The target is ribosomal protein S18 acetylase RimI from Bacillales.

Target sequence: MKFLTTNVWDETLWLNIKDIYYEAFPDHGAKPEKIIRNMFEKGLCTFHIGIEENKPVAMALTGSTKESQYLIIDYLAVKKANQRQGIGNELSLYIKNWAVNQQSFQSILLEVEAEKASENLNRIHFWESCGFILLNDYIHHYIWVPEPYLAMVLPLHQTSPPSSGKEAFNHITNFHRQSFKIVNSNN

Starting nanobody sequence: EVQLVESGGGLVQPGGSLRLSCAASGFTFSKYVLSWVRQAPGKGLEWIGRISSGGKKYYNPSLESLVTISRDNSKNTLYLQMNSLRAEDTATYYCARPSGEYFYPYNDTAYWGQGTTVTVSS

Backbone model:
């Protein structure tokens, strides 16, 4: 499998991967195309694409706010027909190695639903198999939805990363806020 | 200036009912999602529910049988009807509006009212 990383919006690339994105995130959890395009224009995010036989089979959107030492995996999806073949783990390992090579990131963060449904537990186990550690000391509640969230962290360089769930969510929620700002200024 | 003003709180007996109101001004009320959130003394924020600009309602599953959200766009007012109230429903109740043009449920930035206090006690 080959990988492609870009921090520049590419309309042709998007047309080739958007079905993977919308297949995986059909409800209110998907940032709209216009917002993702704006995030690229502001330098907030990067696509990572898994390619097999010259066709996209997986995509991820990662991002960070300016000068942040945390990379956030906002979305990672494998085309439904290609699932259960280790592609998600391969893309996660690729993102980890890419993040290390940037030399600016301390850790990778993501969030998962905390409800103990089998689907949510499977997502947690998947990320644990990628080396992420569940931060169960803090459950985050968004003010618009009922589902609670937990953070997971992957340390990149070091012997003792002191991340708490609350600290992780400070970074995650700030990333979401910055993604939706019309002008590139905080508050 | 965006303003949200809650009213209708007070003392109510267990098993009782109460309707809260949120009067809105400074924005085009009918275009926005609106939410009810509460905070019990010494506790974190708890989401109650939201109502879309088109009137679709979403509730916290643990509260769905006890609450009804509605809106009256002609009066720029959001409502929360609460029934079968229990001591654990004692809280300050807030209404909230998203801060930006695009509604994204994982963007916590919002305009808030000052809240109205409900006390459920015999």
């Amino acid at each position: 499998m080959k990988f492609l990383t870009t921090n520049v919006w590419d309309e042709t690339l998007w047309l080739n991967i958007k079905d993977i994105y919308y297949e995986a995130f059909p409800d209110h959890g998907a940032k709209p195309e216009k917002i993702i395009r704006n995030m690229f224009e502001k330098g907030l995010c990067t696509f990572h694409i898994g390619i097999e036989e010259n066709k996209p089979v997986a995509m991820a959107l990662t991002g960070s706010t300016k000068e942040s030492q945390y990379l956030i995996i906002d979305y990672l999806a494998v085309k439904k027909a290609n699932q259960r073949q280790g592609i998600g783990n391969e893309l996660s390992l690729y993102i980890k190695n890419w993040a290390v090579n940037q030399q600016s990131f301390q850790s990778i963060l993501l969030e998962v639903e905390a409800e103990k449904a089998s689907e949510n537990l499977n997502r947690i186990h998947f990320w644990e198999s990628c080396g992420f550690i569940l931060l169960n000391d803090y459950i985050h509640h968004y003010i618009w939805v009922p589902e609670p969230y937990l953070a997971m962290v992957l340390p990149l360089h070091q012997t003792s990363p002191p991340s708490s769930g609350k600290e992780a969510f400070n970074h995650i929620t700030n990333f979401h806020r910055q993604s939706f700002k019309i002008v590139n200024s905080n508050n | 200036e965006v303003q949200l003003v809650e009213s209708g709180g007070g003392l109510v007996q267990p098993g009782g009912s109460l309707r809260l109101s949120c009067a809105a001004s400074g924005f085009t009320f009918s275009k926005y999602v609106l939410s009810w959130v509460r905070q019990a003394p010494g506790k974190g924020l708890e989401w109650i529910g939201r109502i879309s600009s088109g009137g679709k309602k979403y509730y916290n599953p643990s509260l769905e049988s006890l609450v009804t959200i509605s809106r009256d766009n002609s009066k720029n007012t959001l409502y929360l009807q609460m029934n079968s109230l229990r001591a654990e429903d004692t809280a300050t109740y807030y209404c909230a509006r998203p801060s930006g043009e695009y509604f994204y449920p994982y963007n916590d930035t919002a305009y808030w009212g000052q809240g109205t206090t409900v006390t459920v006690s015999s």

All structures described here, and all judgments of whether a substitution strengthens, weakens or preserves binding, come from computation rather than measurement.

## Variant 1: T109E

The CDR3 substitution T109E gives a much better predicted binder than the starting design. Like the threonine, the glutamate rests against target R177, but it also forms a salt bridge with target K181. Elsewhere, binder P98 loses contact with target W144. The gain probably comes from placing a longer, negatively charged side chain beside two basic residues. This variant becomes the running best.

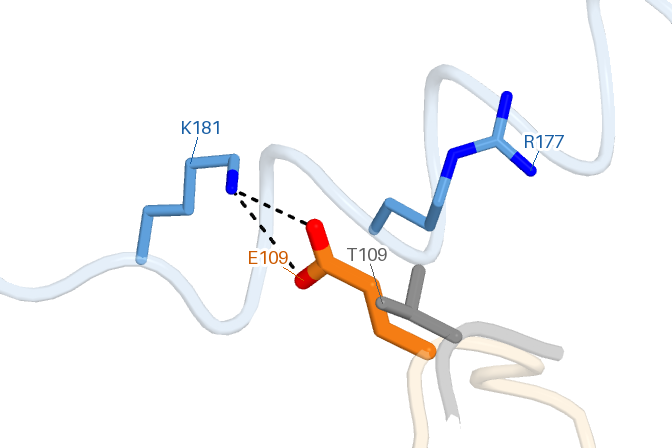
T109E beside target R177 and K181, with the old side chain in gray, the new one in orange and target residues in blue. The close-ups each come from a single predicted structure, whose polar contacts are dashed; the text counts only contacts that most of the models share.

## Variant 2: N107W

With N107W in CDR3, the nanobody is a much poorer predicted binder than the running best. Tryptophan retains the backbone hydrogen bond to target W144 and the contact with target F180, and additionally reaches target R177. Among several surrounding shifts, binder D108 loses its salt bridge to that arginine. The bulky indole may disturb its neighbours more than its extra contact can repay, and N107 stays.

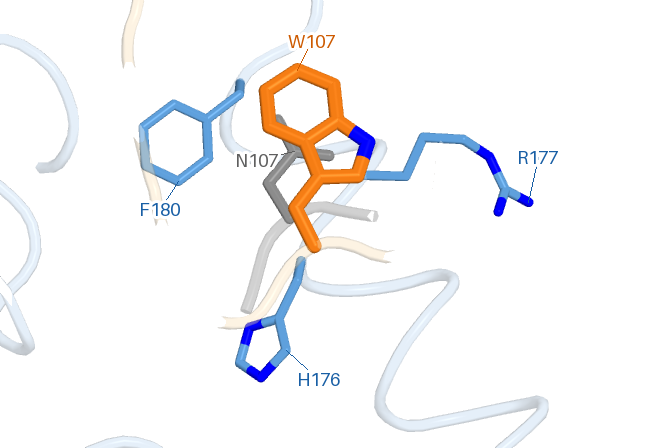
N107W with target H176, R177 and F180.

## Variant 3: F103I

F103I, also in CDR3, yields a far poorer predicted binder. The phenylalanine lies against target W144, whereas the isoleucine variant cannot be placed reliably on the target, leaving its contacts unknown. A flat aromatic ring plausibly fits the target's indole better than a branched aliphatic group does. The running best keeps F103.

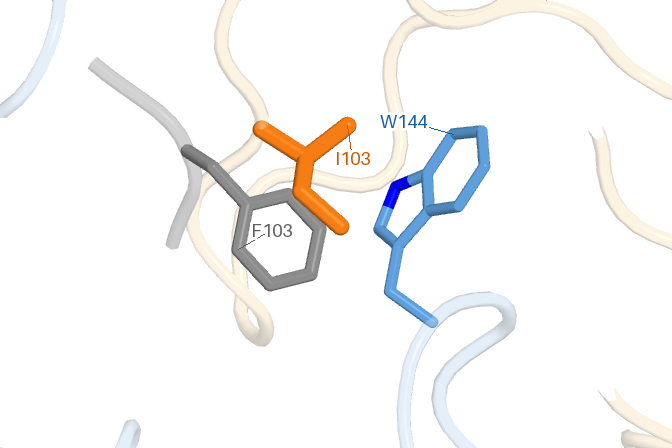
F103I with target W144.

## Variant 4: Y102D and Y104S

Pairing Y102D with Y104S in CDR3 makes a much poorer predicted binder. Y102 touches target P32, K34, I35 and F180; aspartate keeps only the lysine, with which it forms a salt bridge. Y104 contacts target K31, H176 and F180 and hydrogen-bonds to target Y75; serine keeps only the phenylalanine. Binder E109 also loses its salt bridge, although binder P98 regains target W144. Removing two large rings probably costs too much buried surface, but their separate effects are unresolved. The pair is discarded.

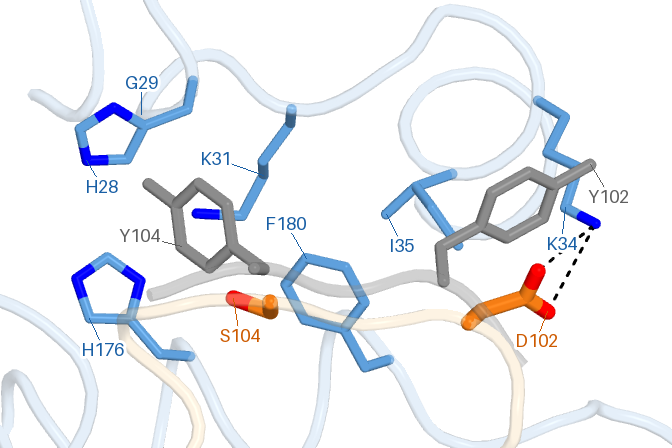
Y102D and Y104S among target residues including K31, K34, I35, H176 and F180.

## Variant 5: Y106I

The CDR3 variant Y106I is a far poorer predicted binder than the running best. Tyrosine sits among target Y142, V145, Y149 and H176 and hydrogen-bonds to target Y149. With isoleucine, no dependable model of the complex emerges. This partly aromatic site likely favors a ring, a polar group or both, and isoleucine offers neither. Y106 is retained.

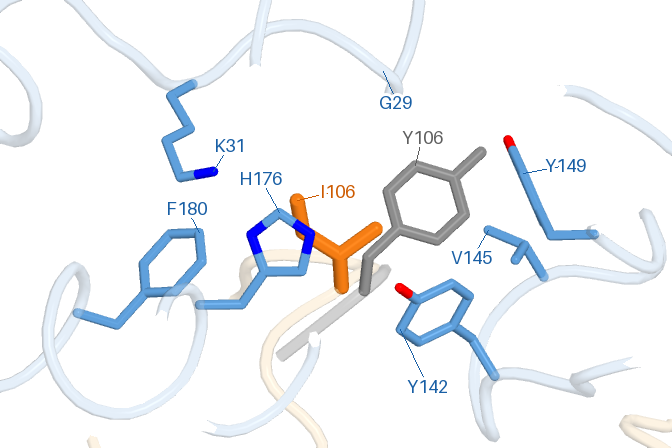
Y106I with target residues including Y142, V145, Y149 and H176.

## Variant 6: F103N and Y104A

Together, F103N and Y104A produce a much poorer predicted binder. They remove adjacent CDR3 rings, one meeting target W144 and the other target K31, Y75, H176 and F180. The variant's position on the target is uncertain, so new contacts cannot be assigned. Lost aromatic packing is a reasonable explanation, and the running best is unchanged.

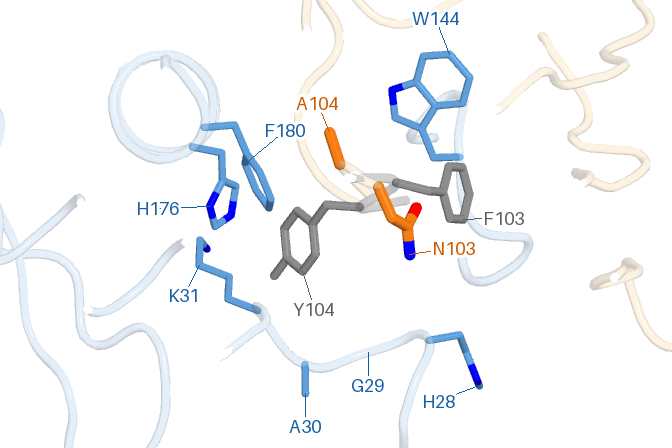
F103N and Y104A with target residues including K31, W144, H176 and F180.

## Variant 7: P98R, Y102A and Y106W

Combining P98R, Y102A and Y106W in CDR3 gives a far poorer predicted binder. In the running best, P98 has no stable target contact, while each tyrosine touches several target residues. The variant adopts no trustworthy binding arrangement. Losing proline could loosen the loop, alanine removes packing surface, and tryptophan could crowd the site around target Y142 and Y149, but these possibilities cannot be separated. None of the three is kept.

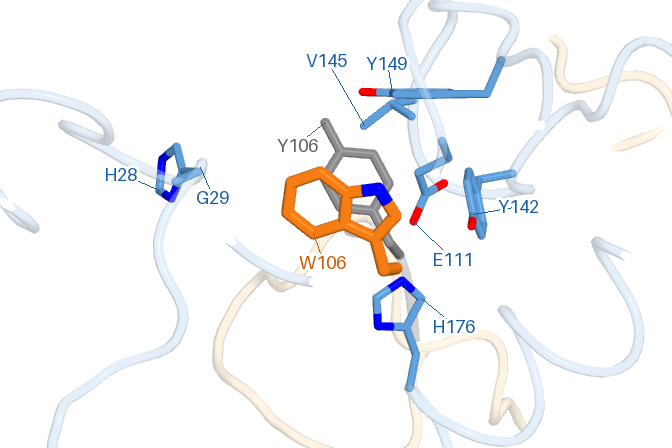
Y106W with target residues including E111, Y142, Y149 and H176.

## Variant 8: R50N and Y58H

In CDR2, R50N with Y58H makes a poorer predicted binder. R50 hydrogen-bonds to the backbone of target W144, which asparagine only grazes. Y58 hydrogen-bonds to target H28, whereas histidine finds no lasting partner. Both replacements seem too short to maintain these bonds, and a new contact between binder P105 and target G29 apparently does not compensate. The original CDR2 remains.

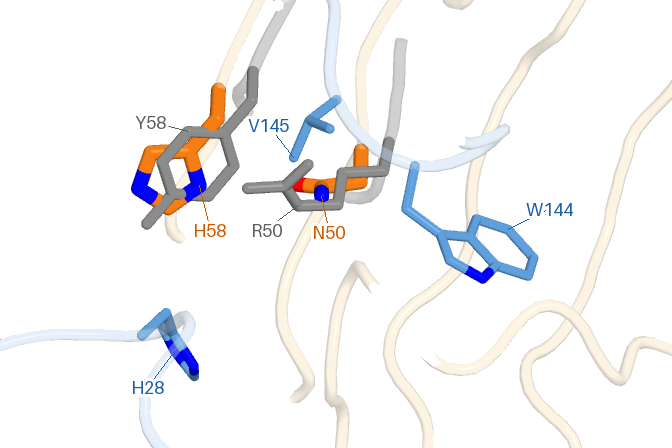
R50N and Y58H with target H28, W144 and V145.

## Variant 9: F103L and Y106V

A nanobody carrying F103L and Y106V is a much poorer predicted binder. The original CDR3 rings engage target W144 and the site around target Y149, respectively, but the complex is too uncertain to show what their replacements do. As with the single isoleucine substitutions, hydrophobic character alone appears insufficient. Both substitutions are dropped.

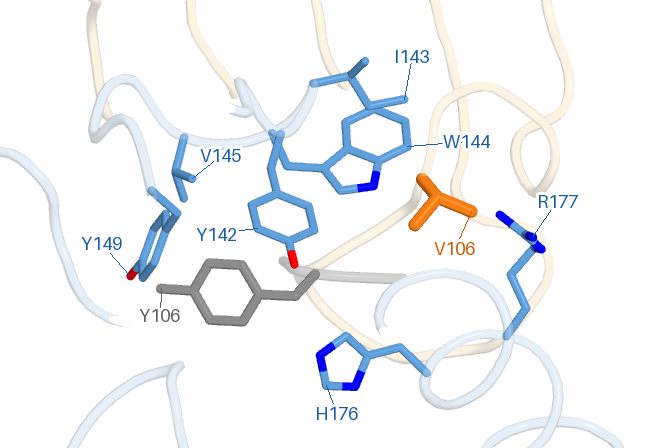
Y106V, with the variant laid onto the earlier design's pose, near target residues including Y142, V145, Y149 and H176.

## Variant 10: Y102D and Y106H

Pairing Y102D with Y106H in CDR3 gives a better predicted binder. D102 gives up the tyrosine's contact with target P32, but forms a salt bridge with target K34 and still touches target I35 and F180. H106 loses target V145 while keeping target Y142, H176 and Y149, including the hydrogen bond to the last. It also gains a hydrogen bond to target E111, and binder P98 again meets target W144.

Histidine may suit this site because it is compact, aromatic and polar, a combination that isoleucine, valine and tryptophan lack. Neither substitution can be credited alone, and both enter the running best alongside T109E.

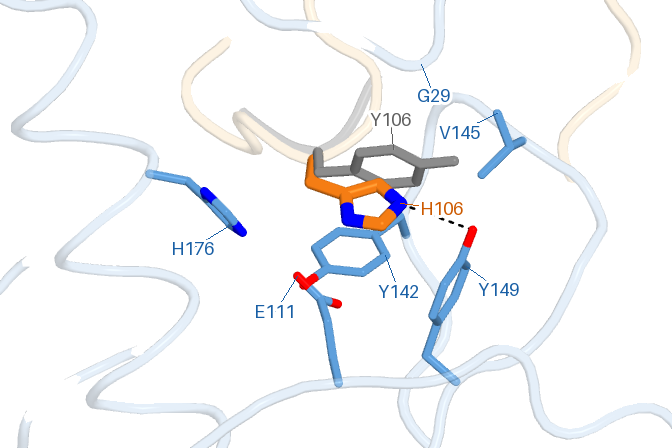
Y106H with target residues including E111, Y142, Y149 and H176.

## Variant 11: E109T

The reversion E109T is a poorer predicted binder than the new running best. Glutamate lies against target R177 and pairs with target K181, while threonine merely brushes target W144 and R177. This supports the inference that an acidic side chain suits the basic patch, and E109 stays.

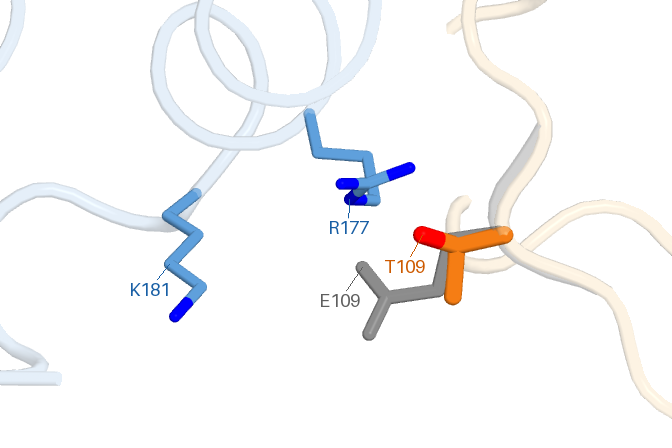
E109T with target R177 and K181.

## Variant 12: D102R and Y104P

D102R and Y104P together make a far poorer predicted binder. The former puts a positive charge where aspartate pairs with target K34. The latter removes the side chain that engages target K31, Y75, H176 and F180. Charge repulsion and a proline-distorted CDR3 are both plausible, but there is no reliable structure to distinguish them. The running best stands.

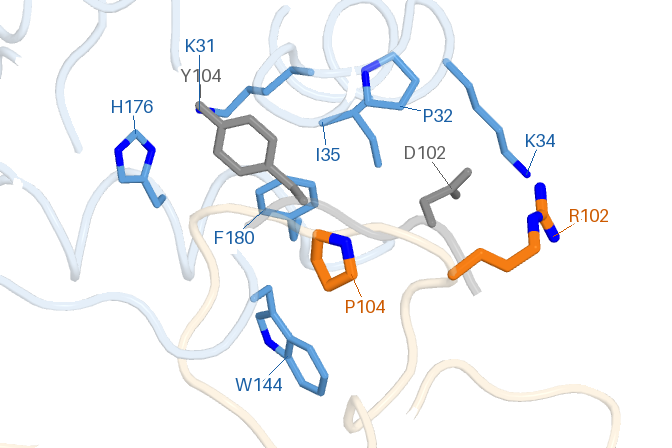
D102R and Y104P with target residues including K31, K34, H176 and F180.

## Variant 13: V33W and Y104H

With V33W in CDR1 and Y104H in CDR3, the design is a poorer predicted binder. Binder position 33 makes no persistent target contact before or after. H104 preserves the tyrosine's hydrogen bond to target Y75 and its packing against target K31 and F180, but loses target H176. Binder D102 also loses target I35 and F180, and binder H106 its bond to target E111. These losses may outweigh a new salt bridge from binder E109 to target R177. The pair is not adopted.

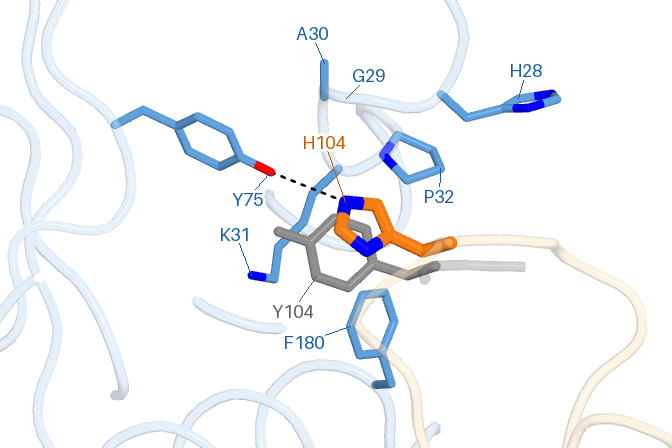
Y104H with target residues including K31, P32, Y75 and F180.

## Variant 14: Y104H and N107D

Y104H combined with N107D yields a much poorer predicted binder. H104 touches target I35 and F180, giving up the tyrosine's interactions with target K31, Y75 and H176. D107, like asparagine, bonds through its backbone to target W144 and contacts target F180. Binder D102 loses both its salt bridge and its packing, suggesting that this stretch of CDR3 is less well anchored. The running best is unchanged.

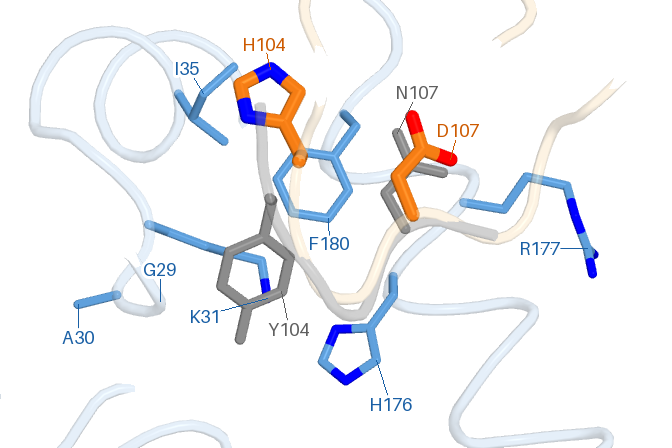
Y104H and N107D with target residues including K31, I35, H176 and F180.

## Variant 15: Y104H, P105K and N107D

The CDR3 combination Y104H, P105K and N107D is a better predicted binder than the running best. Where P105 touches only target V145, lysine reaches target G29, Y142, V145 and Y149. It also hydrogen-bonds to target Y149 and forms a backbone-to-backbone hydrogen bond with target H28. H104 keeps only target F180 from the tyrosine's partners and adds target P32, while D107 preserves the asparagine's contacts. Binder D102 exchanges its earlier interactions for a hydrogen bond to target H28, and binder H106 gains hydrogen bonds to target K31 and H176.

Only P105K separates this variant from the previous one, so it accounts for the recovery in this background. Lysine offers a long side chain and a backbone NH that proline lacks, which may let the loop settle differently. All three substitutions are carried forward.

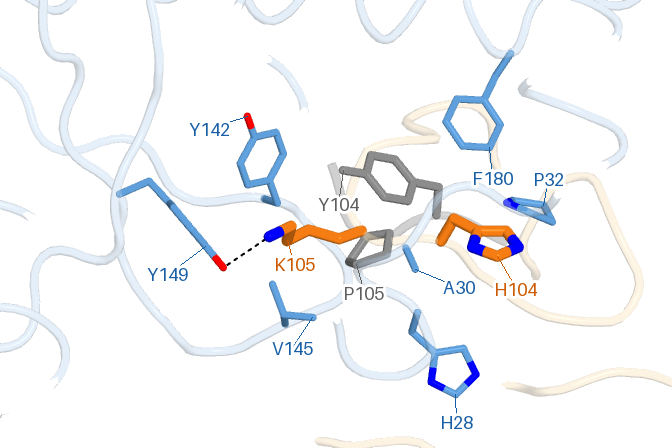
Y104H and P105K with target residues including H28, P32, Y142, Y149 and F180.

## Overall best design

Variant 15 is the overall best and a much better predicted binder than the starting nanobody. It carries Y102D, Y104H, P105K, Y106H, N107D and T109E, all in CDR3, and its interface is modelled with confidence.

Final sequence: EVQLVESGGGLVQPGGSLRLSCAASGFTFSKYVLSWVRQAPGKGLEWIGRISSGGKKYYNPSLESLVTISRDNSKNTLYLQMNSLRAEDTATYYCARPSGEDFHKHDDEAYWGQGTTVTVSS

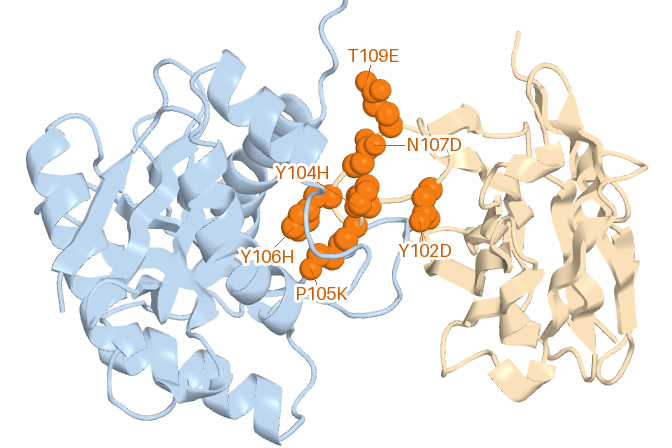
The whole final complex, with the target in pale blue, the binder in pale orange and side chains that differ from the start as orange spheres.

## What the predictions favor

The predictions favor a binder that surrounds the target loop from I143 to P146. Framework residues W47, N60, P61 and W112 line this loop, while binder S35, A96, P98, F103, D107 and A110 gather around target W144. Within CDR3, the preferred side chains are an aromatic ring at 103, a hydrogen-bonding ring such as histidine or tyrosine at 106 and, at least alongside H104 and D107, lysine at 105. Aspartate at 102 is accommodated together with H106. Glutamate at 109 is favored over threonine in both direct comparisons, although it has no steady contact in the final model.

The predictions disfavor aliphatic residues at binder positions 103 and 106, tryptophan at 107, and shortening R50 and Y58 together. Replacing Y104 calls for caution: it is never changed alone, and the only such variant that is a better predicted binder keeps a ring there and also carries K105.